Researcher: The target is a DUF4309 domain-containing protein from Lachnospiraceae.

Target sequence: MCLAYQSGGKTTYKILNTSSAEDVNKIFKDTMGYEPPYKPGTSVTEIQLTENATYVRVYDKVNSRMQGGWVMKAEDIVGLTPQEIQNKFALPNTPKYICDVNLEAVTRLRTGEVNPLFGFDGGGQQYDLIINGKNVGTFTNERIIGQ

Starting binder: NAYELLKNTDPEKLTAEQVKEIFQAANRYFVEKAEKAGKPLEEGGGLTPEEQELYKQSSSLFERGDDEFMQKVAKEKKPEIEAVLKQIQ

Modeller: All structures and binding effects here are computed, and only experiments could confirm them.

Researcher: The first round is Y55F. In the binder's third helix, Y55 hydrogen-bonds to the backbone of target K61 and rests against K61 and R65. I claim the variant is a better binder. Agree or disagree?

Modeller: Disagree; it is predicted to bind far worse. No reliable bound arrangement emerges. Phenylalanine keeps the ring but lacks the hydroxyl, which suggests that the hydrogen bond matters. The starting binder remains the template, the design that receives each mutation.

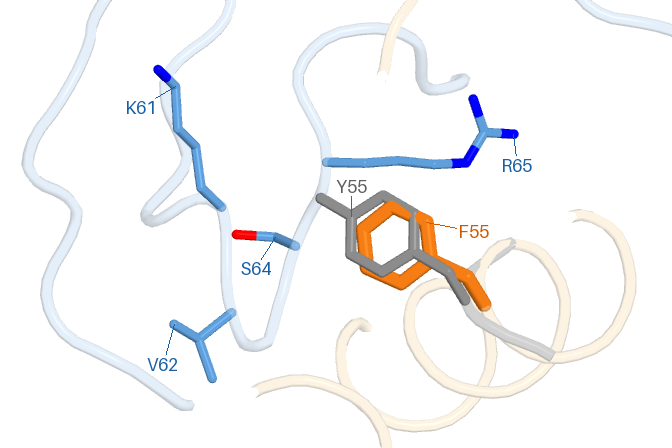
Y55F is shown near target K61, V62, S64 and R65, with the old side chain gray, the new one orange and target residues blue. In every panel, a dashed line is a polar contact in that particular model; the description keeps to bonds found in a majority of the models.

Researcher: Y55Q replaces the same tyrosine beside target K61 and R65. Is binding impaired?

Modeller: Yes, severely, in the prediction, and the binder's placement is uncertain. Glutamine can form hydrogen bonds, but probably lacks the reach and flat packing surface of tyrosine.

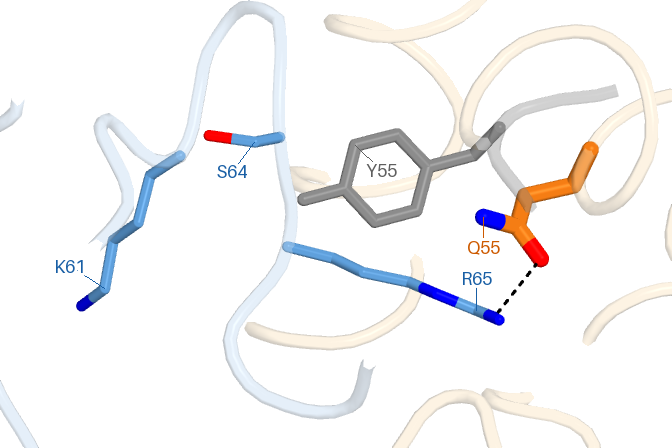
Y55Q is shown beside target K61, S64 and R65.

Researcher: Binder E63, also in the third helix, forms a salt bridge with target R57 and touches S64. Is E63H an upgrade?

Modeller: No, a large predicted downgrade, with no dependable complex to inspect. Histidine lacks the negative charge, so losing the attraction to target R57 is a plausible cause.

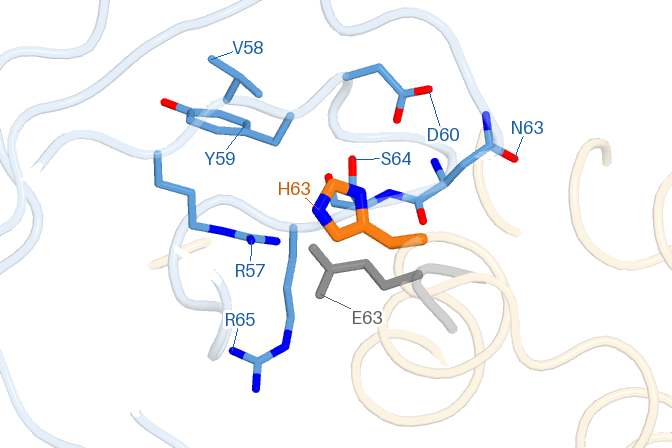
E63H is overlaid on the earlier design's pose, near target R57, N63 and S64.

Researcher: Binder G65, in the loop after that helix, only grazes target G33, Y34 and E35. Could you help me understand how G65S affects recognition?

Modeller: Predicted recognition looks essentially the same. Serine brushes target M32, G33 and Y34, apparently fitting without adding much. The template keeps glycine.

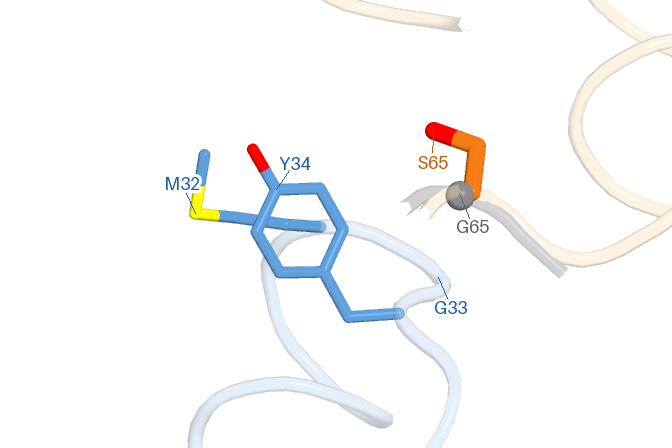
G65S is shown with target M32, G33 and Y34.

Researcher: E42T+D66H changes two binder loop residues. E42 lies against target M66 and Q67. Binder D66 forms a salt bridge with target K29, touches E35 and shares a backbone hydrogen bond with G33. Is binding unchanged?

Modeller: No, computed binding drops sharply. The binder has no convincing placement, and I cannot divide the blame between the mutations.

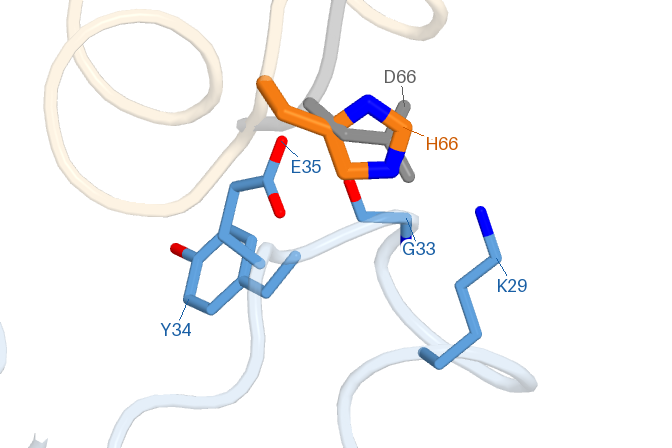
D66H is overlaid on the earlier design's pose, near target K29, G33, Y34 and E35.

Researcher: N27H+D66H pairs that same aspartate replacement with one in the second helix, where N27 touches target V62 and hydrogen-bonds to its backbone. Would this make the binder better?

Modeller: Probably not; it is modelled as far worse, without a trustworthy bound structure. Both pairs contain D66H, which makes it a suspect, but its partners could also be responsible.

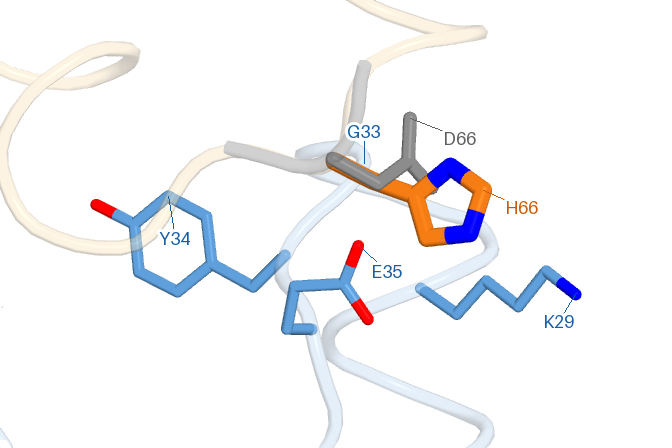
D66H is shown beside target K29, G33, Y34 and E35.

Researcher: Y55A+R64M removes the tyrosine's contacts with target K61 and R65 and changes binder loop residue R64. That arginine lies against target Y34 and W70, hydrogen-bonds to Q126 and pairs backbones with E35. I claim this beats the template. Agree?

Modeller: Disagree; expected binding is far weaker, and the new contacts are uncertain. Given the other Y55 variants, losing tyrosine could be enough, so this says little about methionine.

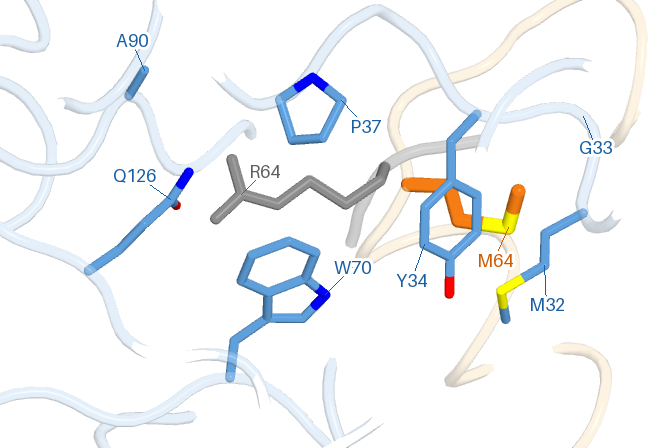
R64M is overlaid on the earlier design's pose, near target Y34, P37, W70 and Q126.

Researcher: Q24, in the binder's second helix, touches target V62 and N63 and hydrogen-bonds to the latter. Is binding impaired by Q24K?

Modeller: No, it is predicted to be preserved. Lysine only skims those residues, so the glutamine's hydrogen bond seems dispensable. The template retains Q24.

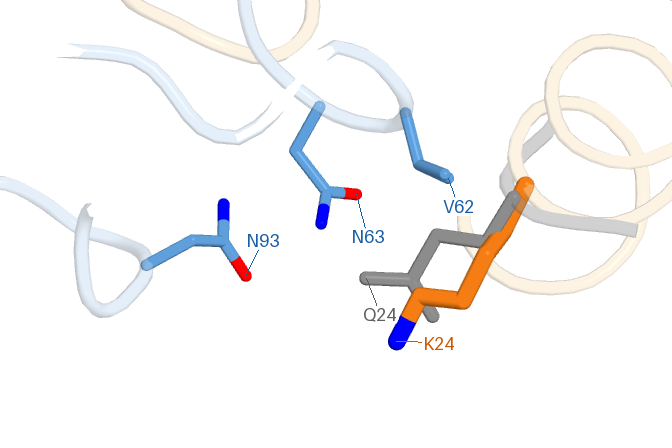
Q24K is shown with target V62, N63 and N93.

Researcher: D66T replaces the loop aspartate that pairs with target K29 and contacts G33 and E35. Is it an upgrade?

Modeller: Yes, a predicted upgrade, and it joins the template. Threonine loses the salt bridge but keeps the backbone bond to target G33, adds a side-chain hydrogen bond to that residue's backbone, and nestles against Y34 and E35. The added bond probably helps, as may removing a negative charge beside target E35.

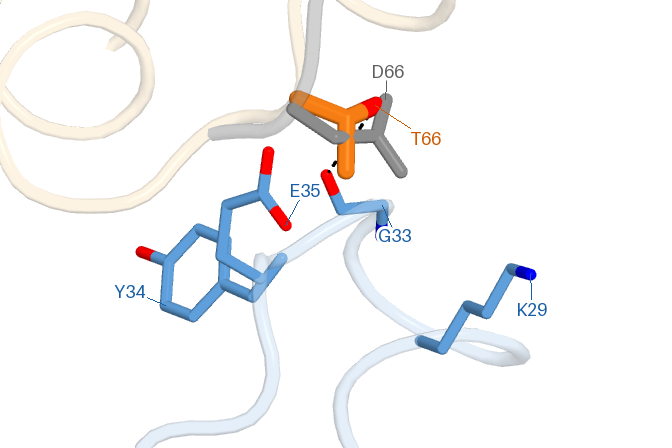
D66T is shown near target K29, G33, Y34 and E35.

Researcher: N27L replaces the asparagine bonded to the backbone of target V62. I wonder what that does to recognition.

Modeller: Modelled recognition suffers. Leucine still touches target V62, but its side chain cannot hydrogen-bond. Binder V31 and Y55 also lose hold of target K61, although binder K56 and S60 gain hydrogen bonds to target R65. Asparagine may keep this part of the interface aligned.

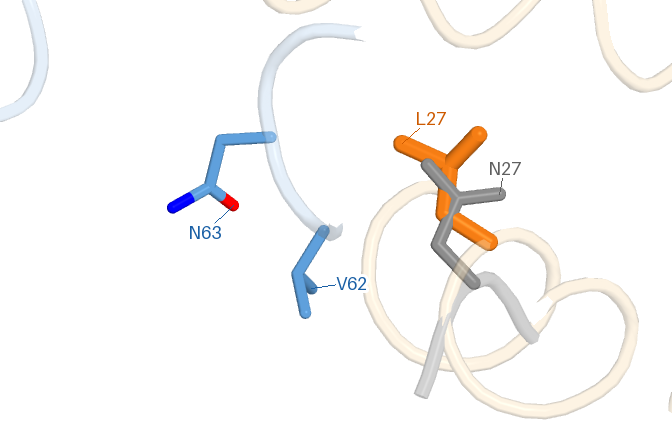
N27L is shown beside target V62 and N63.

Researcher: Next is R64L+F69K. Binder R64 contacts target Y34, E35, W70 and Q126, while F69, in the binder's fourth helix, rests on target M32 and G33. Does the pair leave binding unchanged?

Modeller: No, predicted binding goes up, and both mutations enter the template. Leucine gives up the bond to target Q126, keeps the other contacts and reaches P37 and F118. Lysine touches the same residues as the phenylalanine did. A nonpolar leucine plausibly suits that largely aromatic patch, but neither mutation can be credited alone.

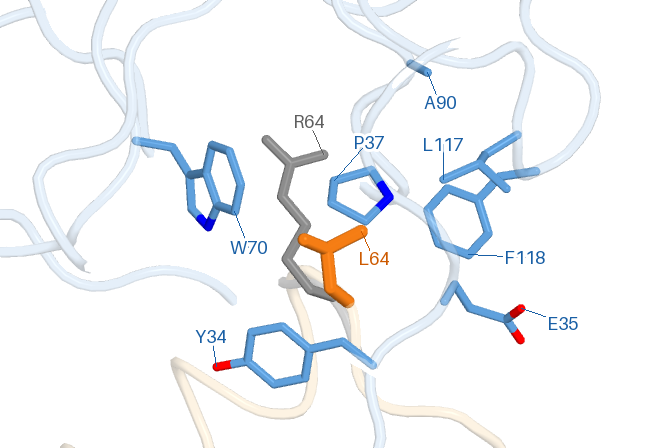
R64L is shown among target Y34, E35, P37, W70 and F118.

Researcher: S59, in the binder's third helix, sits against target S64 and R65. Would S59M make the binder better?

Modeller: Probably not; the prediction is far worse. Methionine additionally reaches target V62 and N63, and binder S60 meets target Y34. However, binder E63 loses contact with target S64, and binder E42 approaches the like-charged target E142. The extra bulk may shift the interface unfavorably.

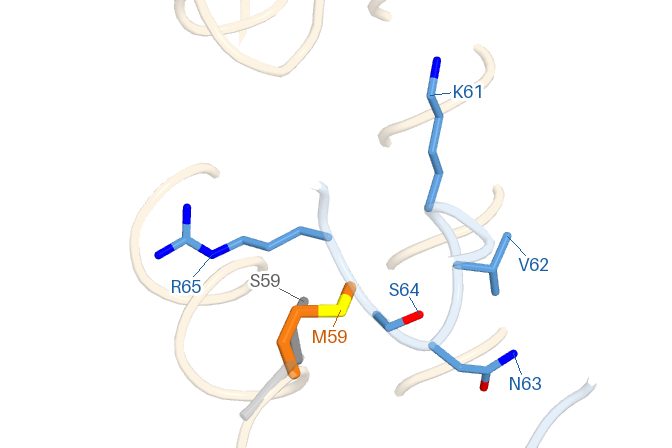
S59M is shown with target V62, N63, S64 and R65.

Researcher: S59W replaces that same serine beside target S64 and R65. My claim is that it binds better than the template. Agree or disagree?

Modeller: Disagree; computed binding is much worse, with no credible docking arrangement. Together with methionine, this suggests there is room only for a small side chain.

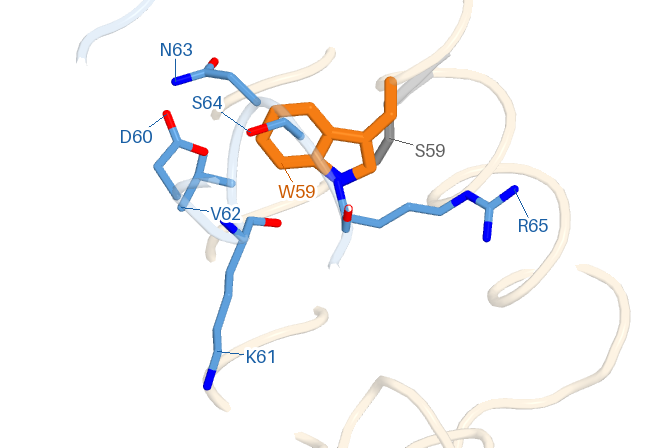
S59W is overlaid on the earlier design's pose, near target residues D60 through R65.

Researcher: E42Y changes the loop glutamate lying against target M66 and Q67. Is binding impaired?

Modeller: Yes, heavily, according to the prediction. The complex is too uncertain to interpret, and the old contacts do not explain so large a loss.

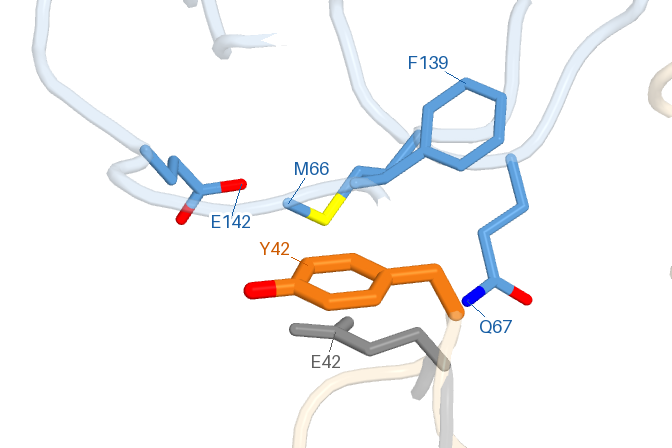
E42Y is overlaid on the earlier design's pose, near target M66, Q67, F139 and E142.

Researcher: Binder T66 hydrogen-bonds to target G33 and touches Y34 and E35. Is T66K an upgrade?

Modeller: No, a steep modelled downgrade. Lysine retains only the contact with target Y34. Binder K56 also parts from target R65, and binder S59 and E63 from target S64. Losing the bonds to target G33 may unseat the loop and its neighboring helix.

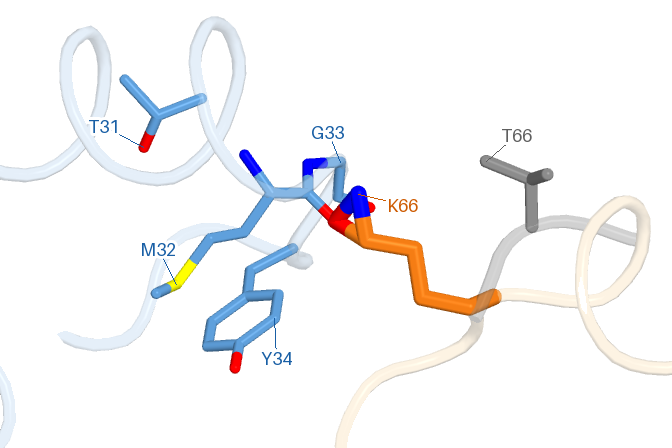
T66K is shown near target T31, M32, G33 and Y34, with the old binder overlaid on the new pose.

Researcher: Help me understand recognition with T66E, which replaces that threonine against target G33, Y34 and E35.

Modeller: Recognition is expected to suffer. Glutamate restores the salt bridge to target K29 and keeps the backbone bond and packing, but lacks threonine's side-chain bond to target G33 and brings negative charge near E35. As with aspartate, the salt bridge seems not to repay those costs.

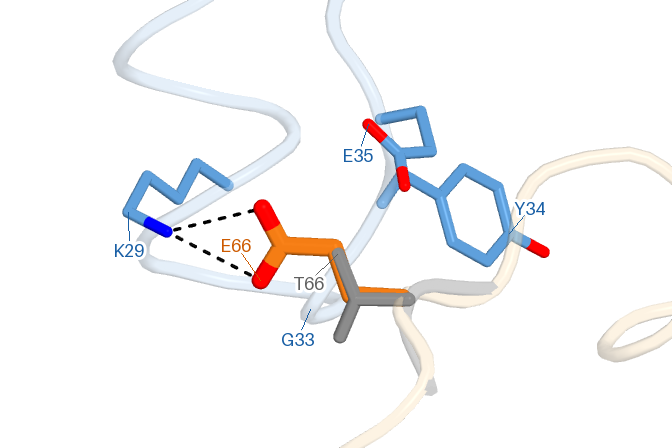
T66E is shown beside target K29, G33, Y34 and E35.

Researcher: F62, in the binder's third helix, leans on target N63. Does F62L leave binding unchanged?

Modeller: No, computed binding rises, and the template takes the mutation. Leucine still touches target N63, while binder L64 gains packing against target E35. A smaller side chain may let the adjacent loop settle, though the contacts offer little explanation.

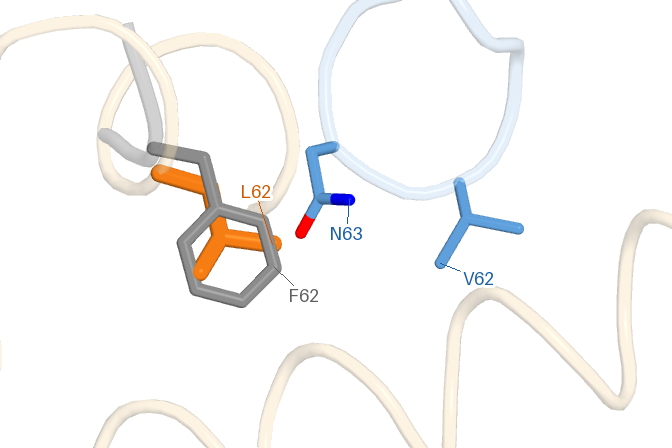
F62L is shown with target V62 and N63.

Researcher: Which design ranks best overall?

Modeller: The one carrying F62L+R64L+D66T+F69K, predicted to bind far better than the starting binder, with a confidently modelled interface.

Its sequence: NAYELLKNTDPEKLTAEQVKEIFQAANRYFVEKAEKAGKPLEEGGGLTPEEQELYKQSSSLLELGTDEKMQKVAKEKKPEIEAVLKQIQ

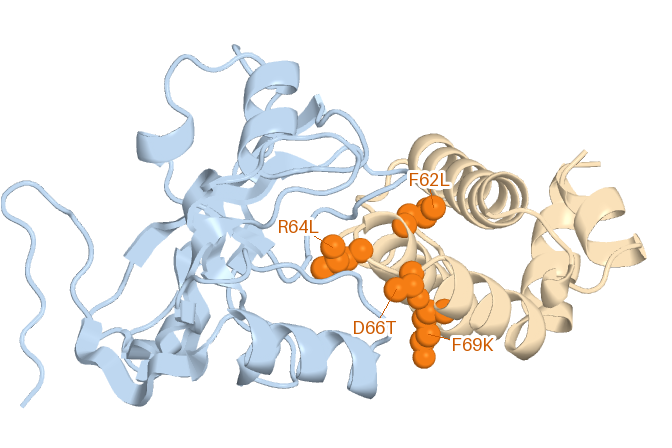
The whole final complex shows the target in pale blue and the binder in pale orange, with side chains that differ from the start as orange spheres.

Researcher: What does this target want from a binder?

Modeller: The predictions favor hydrogen bonds to its loop backbones: binder Y55 to target K61, binder N27 to target V62, and the small, neutral binder T66 to target G33. They also favor an acidic binder E63 opposite target R57, a small serine at binder position 59, leucine over phenylalanine at 62, and keeping E42. Binder L64 against target Y34, P37, W70 and F118 is favored in combination with binder K69.

Binder positions 24 and 65 tolerate lysine and serine respectively, without gain. The predictions argue against replacing the binder's Y55, adding bulk at 59, placing a charge at 66, or trading the hydrogen bond at 27 for packing alone.